Client: The target is an antitoxin SocA-like Panacea domain-containing protein from Neisseriaceae, and the chain may be only one domain of it. Target sequence: MLNAYDVADFFLSPFEEEDGEQISNLKLQKLLYYAQGYALAILNRPLFAENIEHWQHGPVVPCIYRTYKKYGGSPLPAAHIEPDKYADEELVVLNRVRKEQGCYTAWALRNKTHQEAPWIQTRQGEVIGIALMGEYFRHALPQTDYNFNLEKLKTAVEDSFVSVPHFNGADDLEKWLEQ
The reference to begin with is a 94-residue minibinder. Starting binder sequence: MKIKAEIYSDHIILKLIIPKDLAERFYDELAGGAPPSPSAPIFKPAILMREFPTDDPDKVQLNIALIMDEEEREKGEKLLERIREIVKEYRESQ

Co-folded model of the target and the binder:
């Protein structure tokens, strides 16, 4: 399991030049919150063990906040990561957070968190519970159902559709791939 | 060869323990020819790939994540079918 510093380093790593140089402490805290929420929804586990707290300007990971407090509102220094430290499923989740949330300003992310149950339902200064976050994000994130019913495919197959059958789990998929 | 799968709500991960020449076929068709390493993964909108060494020097572990979110689902499904075709073609050529 990663720690909050590993996740912070991912977001501060230069994926493209503009991303690594434009992240403030405020924005980083919101990205950490979304990373944890996405992991709880998608991976059914926390990404890191460090607490997230309800602060006035949105969710905060206090140990990460203290590490970067000296930069004030300025962009944080770029980090370098070793990608083999991250599991495949962790990289997929972190990239999705970067894509979907990284495009917002720090202030926009702050405002978004104020409209979300995890922050609203936690008292100021208290820990935002993993159960509360998981409940919210499992309903908030778009879900993809990759179970295909052949009846649904009959009307669409003629032109451009991929003919992938319904899978009742990993074993069915593994067997289908080996045929 | 061995194939294991993990299914998540927005992606699938395939873990393939395969001969190196089959892995090179996947790099050529899915990744533009360059082998991905654990420290230098290939990221594309619908796919993440990483290669790992195995105890068998003639085989590698190739991990392929296929993104199945609403935007990428059609590409992910095409890639999944293409992966199956590549495995089948390889087995028939042996």
């Amino acid at each position: 399991m990663l720690n909050a510093y590993d996740v912070a380093d991912f977001f501060l790593s230069p994926f493209e030049e503009e991303d690594g140089e434009q992240i403030s402490n405020l924005k980083l805290q919101k990205l950490l919150y979304y990373a944890q929420g996405y992991a709880l929804a998608i991976l059914n586990r926390p990404l890191f063990a460090e607490n997230i707290e309800h602060w006035q300007h949105g969710p905060v990971v206090p140990c990460i906040y203290r590490t970067y407090k000296k930069y004030g509102g300025s962009p944080l220094p770029a980090a370098h990561i070793e990608p083999d430290k991250y599991a495949d499923e962790e990289l997929v989740v972190l990239n999705r957070v970067r894509k979907e949330q990284g495009c917002y300003t720090a202030w926009a992310l702050r405002n978004k968190t104020h409209q979300e149950a995890p922050w609203i339902q936690t008292r100021q200064g208290e820990v935002i519970g993993i159960a509360l976050m998981g409940e919210y994000f499992r309903h908030a994130l778009p879900q993809t159902d990759y179970n295909f019913n052949l009846e649904k495919l009959k009307t669409a197959v003629e032109d451009s559709f991929v003919s992938v059958p319904h899978f009742n789990g990993a074993d069915d998929l593994e067997k289908w791939l080996e045929q | 060869m061995k194939i294991k799968a993990e299914i998540y709500s927005d992606h699938i991960i395939l873990k393939l323990i395969i001969p190196k020449d089959l892995a090179e076929r996947f790099y050529d068709e899915l990744a533009g020819g360059a082998p991905p390493s654990p420290s230098a993964p290939i990221f594309k909108p619908a796919i993440l790939m990483r290669e790992f060494p195995t105890d068998d020097p003639d085989k590698v572990q190739l991990n392929i994540a296929l993104i199945m979110d609403e935007e990428e689902r059609e590409k992910g499904e095409k890639l999944l079918e293409r992966i199956r075709e590549i495995v089948k073609e390889y087995r028939e050529s042996q």
Where does this binder sit, and what do the verdicts rest on?

Consultant: In the model, the binder's strands cover a target helix running from Asp88 to Lys99 and the loop around target Tyr146, while its second helix reaches target Trp176 and Leu177. Binder Arg50 pairs with target Asp88, binder Asp10 with target Arg96, and binder Phe43 lies against target Leu91 and Asn95. Structures and outcomes alike are computed: predicted interface scores decide them, not measured affinities, so real binding remains unknown.

Client: How does a candidate with the mutations Ser9Gly, Ser39Asn and Leu48Val compare?

Consultant: It is much less likely to bind, by the model, so the reference stays. In the reference, loop residue Ser9 shares a backbone-to-backbone hydrogen bond with target Thr144, loop residue Ser39 just grazes target Pro83 and Asp84, and strand residue Leu48 rests on target Leu91. The candidate settles into no reliable position, so its new contacts can't be read. Valine's smaller size may cost cover over Leu91, but the three mutations can't be separated.

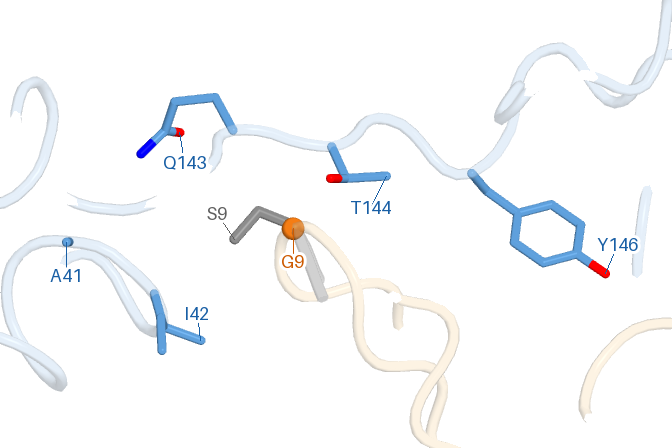
Ser9Gly, with the old side chain in gray, the new one in orange and target residues including Gln143, Thr144 and Tyr146 in blue. These views use one predicted model apiece and draw its polar contacts as dashes; the text counts only contacts that most of the models share.

Client: And Phe43Arg alone, in the third strand?

Consultant: A large predicted loss; the reference is unchanged. Phe43 covers target Leu91 and Asn95, and with arginine the model no longer places the binder dependably. The likely reason is that a charged side chain is a poor substitute for a hydrophobic ring against Leu91.

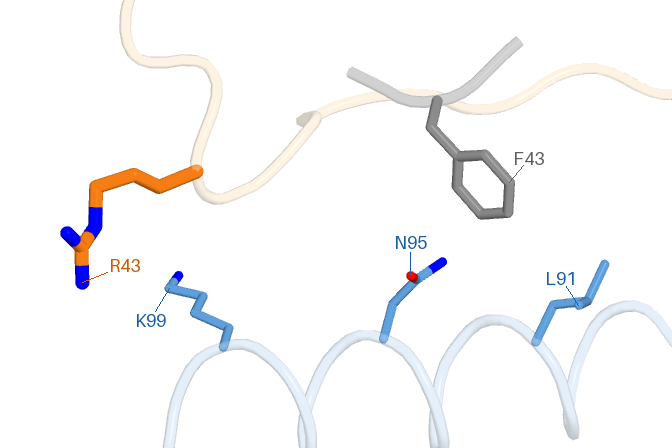
Phe43Arg, laid onto the earlier design's pose, near target Leu91, Asn95 and Lys99.

Client: Next, Lys4Pro, Pro38Phe and Arg84Asn together?

Consultant: This candidate is predicted to destabilize the complex severely, and it is dropped. Strand residue Lys4 only brushes target Glu174. Loop residue Pro38 has a backbone-to-backbone hydrogen bond with target Asp84. In the second helix, the Arg84 side chain hydrogen-bonds to the backbone of target Trp176 and lies against Trp176 and Leu177. No trustworthy placement emerges afterwards, so the cause stays open among the three.

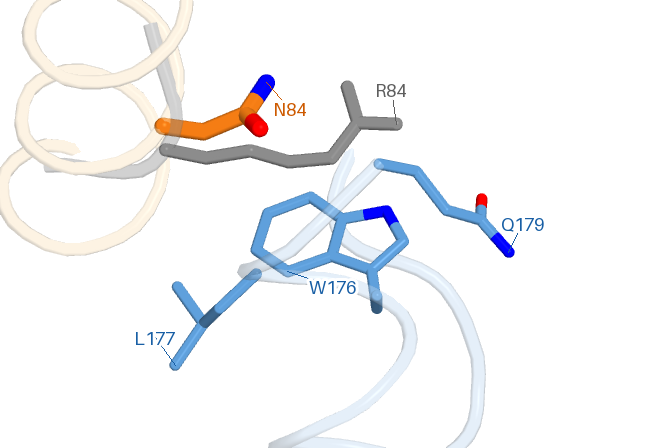
Arg84Asn, laid onto the earlier design's pose, near target Trp176, Leu177 and Gln179.

Client: What about Pro38Glu, Pro45Asp and Glu81Gly?

Consultant: Less likely to bind, by the model, so the reference holds. Glu38 loses the bond to target Asp84 and makes no lasting contact; a second negative charge near that aspartate may be unwelcome. Position 45, in a loop, touches nothing steadily before or after. Helix residue Glu81 lies on target Val162, which Gly81 merely grazes. Elsewhere, binder Met68 gains target Phe148 while binder Arg73 loses target Tyr146. The mutations' shares are unknown.

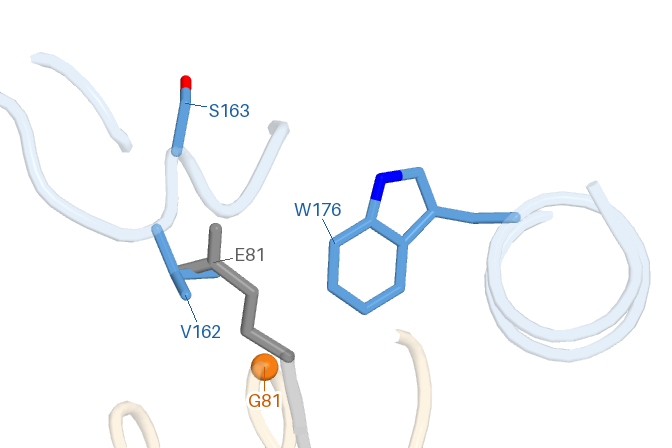
Glu81Gly, near target Val162, Ser163 and Trp176.

Client: And Glu81Lys by itself?

Consultant: The model sees practically no difference, and the reference is kept. Lys81 exchanges the contact with target Val162 for a side-chain hydrogen bond to that residue's backbone, plus contact with target Val164. Binder Asp10 gains contact with target Arg96, while binder Ile3 loses target Glu178. Reversing the charge probably matters little because position 81 has no charged partner in either model.

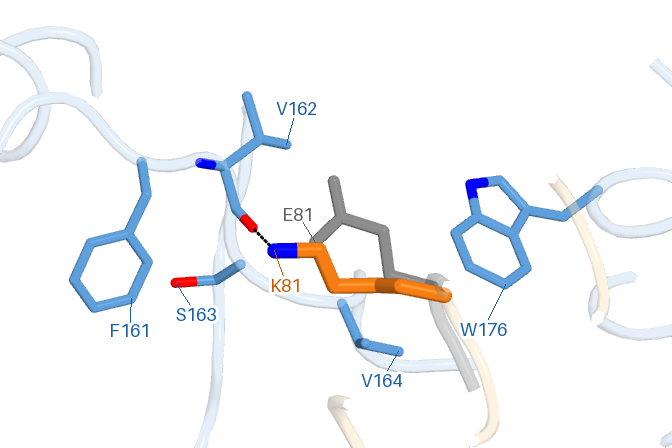
Glu81Lys, near target residues Phe161 to Val164 and Trp176.

Client: Ile13His, Pro38Tyr and Arg84Tyr, combined?

Consultant: By the model, binding becomes far less likely, and the reference remains. Strand residue Ile13 sits against target Asp88 and Glu89; Pro38 and Arg84 have the partners already described, at target Asp84 and at Trp176 and Leu177. Again the binder finds no convincing position, so nothing shows which replacement does the damage.

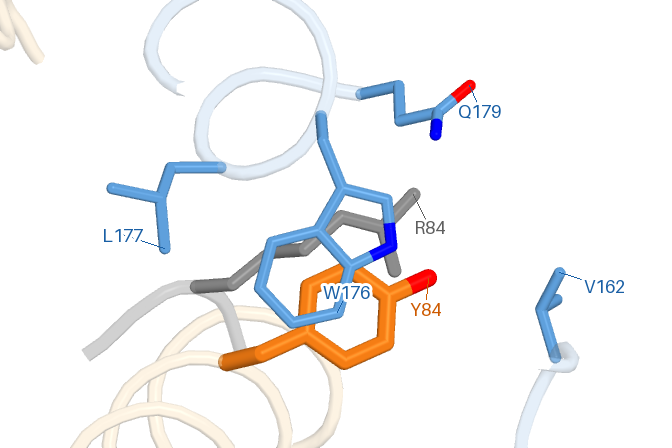
Arg84Tyr, near target Val162, Trp176, Leu177 and Gln179.

Client: Ile67Leu, in the fifth strand?

Consultant: A predicted loss, so it isn't carried forward. Ile67 rests on target Val92, but Leu67 holds no steady contact, and binder Arg73 also lets go of target Tyr146. The two side chains are equally hydrophobic and similar in size, so shape probably matters here.

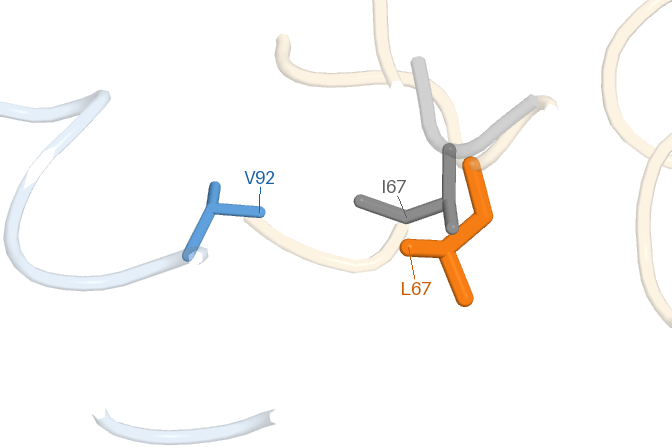
Ile67Leu, beside target Val92.

Client: Asp10Leu, in the loop after the first strand?

Consultant: It is predicted to destabilize the complex strongly, and the reference stays. Asp10 touches target Ile42 and forms a salt bridge with target Arg96. Leu10 still touches both, adds target Gln143 and gains a backbone hydrogen bond to target Tyr146, but it has no negative charge to offer the arginine, which is the likely problem. Binder Asp69 picks up a salt bridge with Arg96, apparently without making up for it, and Pro38 loses its bond with target Asp84.

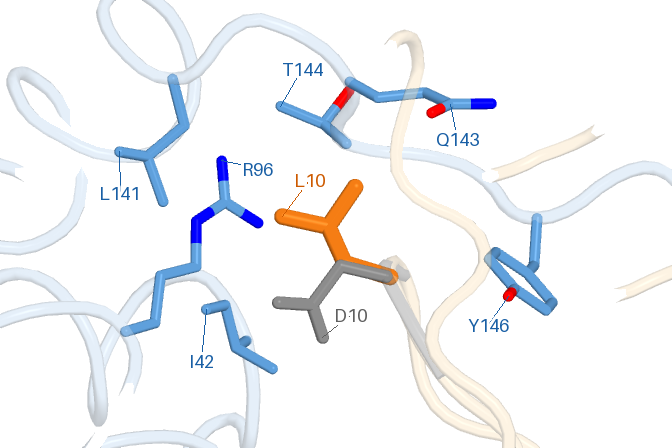
Asp10Leu, near target Ile42, Arg96, Gln143 and Tyr146.

Client: Arg84His alone?

Consultant: More likely to bind, by the model, so this candidate becomes the reference. His84 keeps the side-chain hydrogen bond to the backbone of target Trp176 and the contact with Trp176 and Leu177. Elsewhere, Asp10 gains contact with target Arg96 and Pro38 with target Asp84, while Arg73 loses target Tyr146. With position 84 touching the same residues, the contacts don't clearly explain the gain.

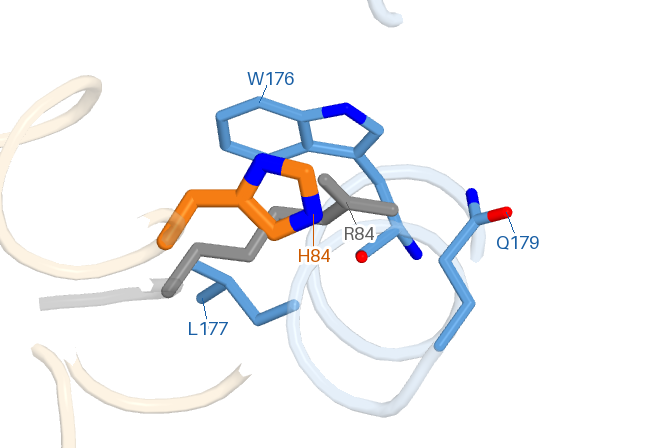
Arg84His, near target Trp176, Leu177 and Gln179.

Client: On that new reference, Pro38Val, Glu81Leu and Val87Glu?

Consultant: There is a predicted loss, and the His84 design remains the reference. Val38 still touches target Asp84 but lacks the backbone bond. Leu81 moves from target Val162 to Trp176, and helix position 87 only skims target Leu177 either way. Binder Glu72 gains a salt bridge with target Lys99 as Asp69 and Glu71 lose theirs, and Tyr8 drops a backbone hydrogen bond to target Tyr146. Fewer polar links may explain the result, though no single mutation can be blamed.

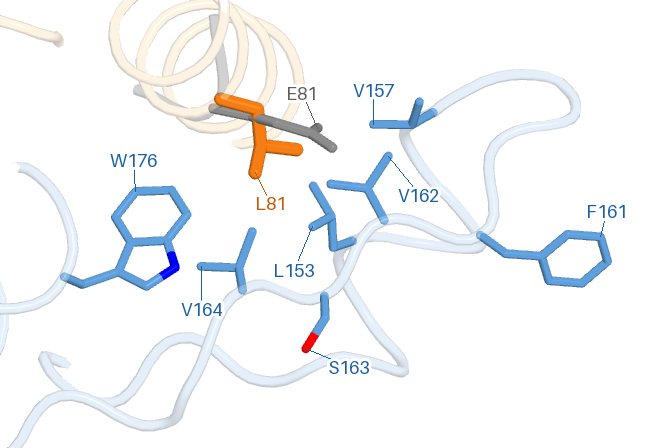
Glu81Leu, near target Val162, Val164 and Trp176.

Client: Ile12Ser, Phe43Tyr and Glu85Leu?

Consultant: Much less likely to bind, by the model; the reference stands. Strand residue Ile12 lies on target Tyr146 and Leu173, whereas Ser12 hydrogen-bonds to target Asn147. Phe43 covers target Phe15, Leu91 and Asn95, but Tyr43 has no steady partner. Helix position 85 has none before or after. The whole binder shifts, bringing Ile7 to target Leu150 and Lys154 and pulling Ile3 from Leu177 and Glu178. Small, polar serine may loosen the hydrophobic grip, but the shift blurs each mutation's part.

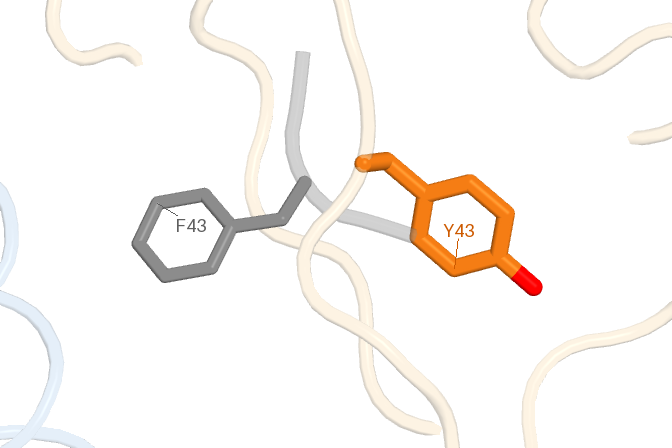
Phe43Tyr, with the old binder laid onto the new pose and no target residue close enough to be drawn.

Client: Asp10Glu, Pro41Tyr and His84Arg?

Consultant: The predicted loss is large, so His84 stays in the reference. Glu10 keeps target Ile42 and the salt bridge with Arg96. Tyr41, in a loop, still touches target Pro83 and adds Leu91, and Arg84 keeps the contacts of His84. However, Phe43 loses target Leu91, Pro38 loses Asp84 and Tyr8 loses its backbone bond to Tyr146. Bulky Tyr41 may crowd Phe43, but the trial doesn't isolate it.

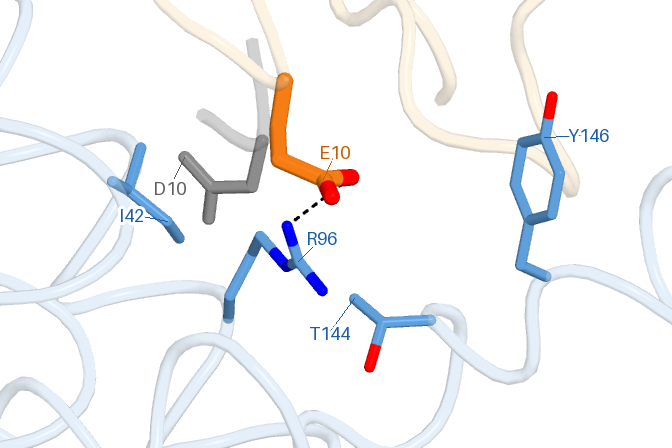
Asp10Glu, near target Ile42, Arg96, Thr144 and Tyr146.

Client: Arg50Gln, Arg73Gln and Lys78Gln?

Consultant: This is predicted to destabilize the complex badly, and the reference is retained. In the fourth strand, the Arg50 side chain hydrogen-bonds to the backbone of target Pro83 and Tyr86 and forms a salt bridge with Asp88. Helix residue Arg73 touches target Thr144 and hydrogen-bonds to the backbone of Asp145; Lys78 has no steady contact. The candidate's own placement is unreliable. Uncharged glutamine can't replace the salt bridge to Asp88, a plausible but unisolated cause.

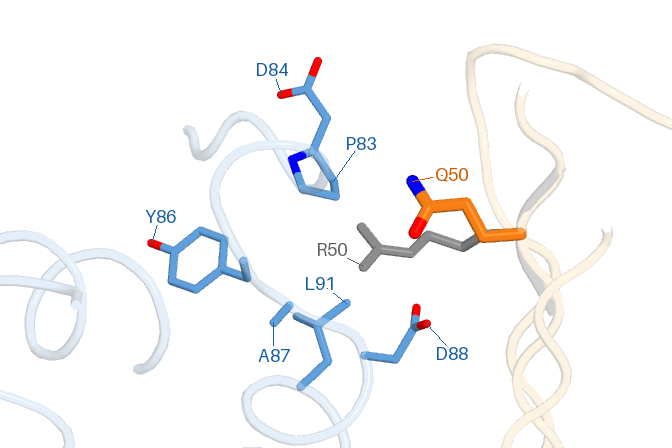
Arg50Gln, laid onto the earlier design's pose, near target Pro83, Tyr86 and Asp88.

Client: Ser39Gly, Ile67Met and Asp69Asn?

Consultant: A predicted gain, and all three mutations pass into the reference. Gly39 grazes target Pro83 and Asp84 as serine does, and Met67 stays on target Val92. Loop residue Asp69 has a salt bridge with target Lys99 but sits near like-charged Glu100; Asn69 lies on target Arg96 instead, perhaps easing that repulsion. Glu72 takes over Lys99, Pro41 gains Leu91 and Phe43 gains Phe10, while Ser9 loses its backbone bonding to Thr144 and Ile12 loses Leu173. How the credit divides is unknown.

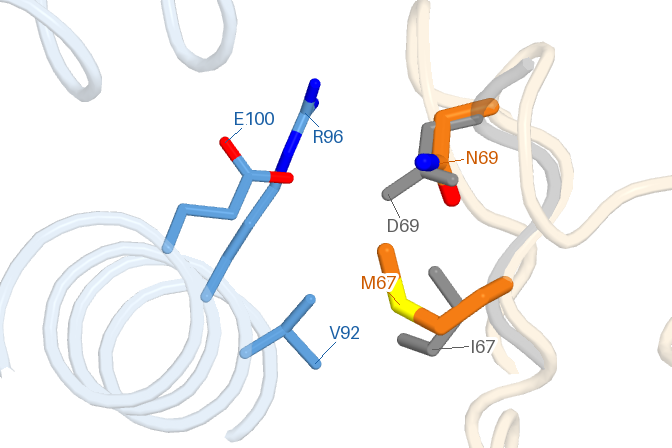
Asp69Asn and Ile67Met, with the old binder laid onto the new pose, near target Val92, Arg96 and Glu100.

Client: Val87Leu, in the second helix?

Consultant: No real change is predicted, so the reference keeps valine. Val87 touches target Ala156, and the larger Leu87 reaches Leu177 instead. Arg73 gains target Thr144 and Arg91 gains side-chain hydrogen bonds to the backbone of Leu177 and Gln179, while Asn69 loses Arg96. One hydrophobic contact probably stands in for the other.

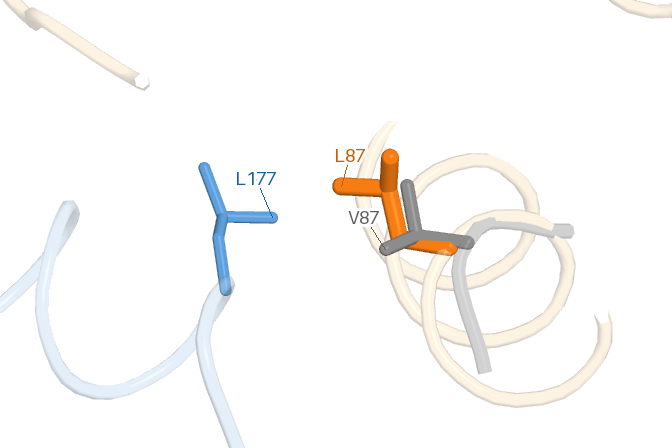
Val87Leu, with the old binder laid onto the new pose, beside target Leu177.

Client: Met67Asn?

Consultant: Binding is far less likely, by the model, and Met67 stays. Asn67 abandons target Val92, probably because a polar side chain suits that hydrophobic surface poorly. Leu48 gains target Asp88, but His11 loses a backbone hydrogen bond to Tyr146 and Glu72 its salt bridge with Lys99.

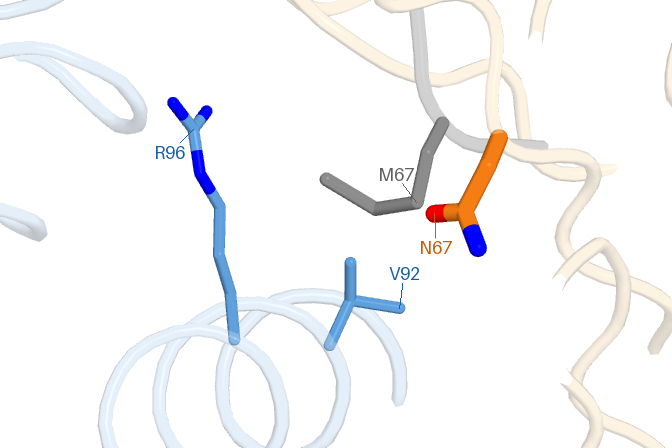
Met67Asn, near target Val92 and Arg96.

Client: Phe43His?

Consultant: Another large predicted loss, leaving the reference as it is. Phe43 touches target Phe10, Phe15 and Asn95; His43 keeps only Asn95. A smaller, more polar ring presumably covers the two phenylalanines less well. Met68 gains a backbone hydrogen bond to target Thr144 and Glu71 a salt bridge with Lys99, while Asn69 loses Arg96.

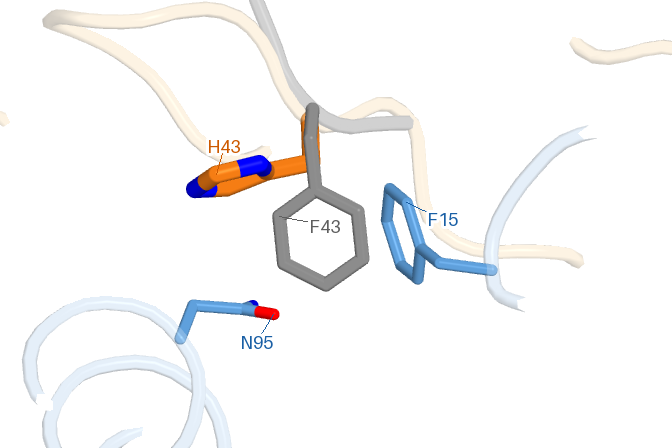
Phe43His, with the old binder laid onto the new pose, near target Phe15 and Asn95.

Client: Which design is the overall best?

Consultant: The one combining Arg84His with Ser39Gly, Ile67Met and Asp69Asn, which is far more likely to bind than the starting design, by the model. Final binder sequence: MKIKAEIYSDHIILKLIIPKDLAERFYDELAGGAPPSPGAPIFKPAILMREFPTDDPDKVQLNIALMMNEEEREKGEKLLERIHEIVKEYRESQ

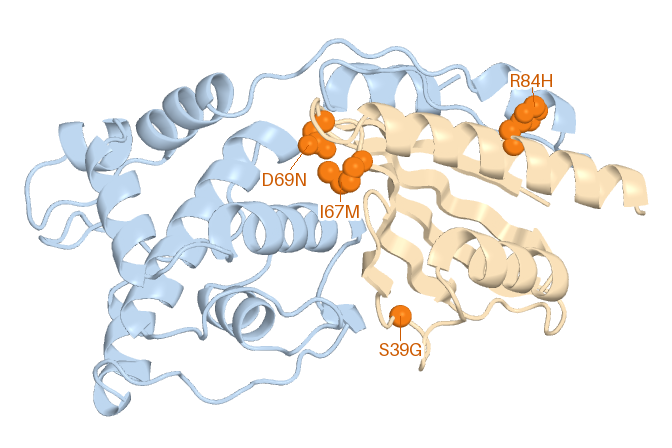
The whole final complex, target in pale blue and binder in pale orange, with the side chains that differ from the start as orange spheres.

Client: What, then, does this target want from a binder?

Consultant: The predictions favor a hydrophobic aromatic at position 43, against target Phe10, Phe15 and Leu91: arginine and histidine each fail alone, and tyrosine fails in company. Position 67 wants a hydrophobic side chain of the right shape on target Val92. Methionine sits in the best design, leucine does worse than isoleucine, and polar asparagine is best avoided.

Charge matters at the edges. Position 10 favors aspartate facing target Arg96; leucine costs a lot, while glutamate is untested alone. Arg50 is worth keeping for target Asp88, though its loss is seen only alongside other mutations. Near target Lys99 and Glu100, the best design has Asn69 with Glu72 supplying the negative charge, but Asn69's own share is unproven.

At position 84, histidine is favored over arginine for reasons the contacts leave unclear. Pro38 is safest left alone, since every replacement appears in a losing combination. Positions 81 and 87 look more forgiving: lysine at 81 and leucine at 87 change little, so they offer less to gain.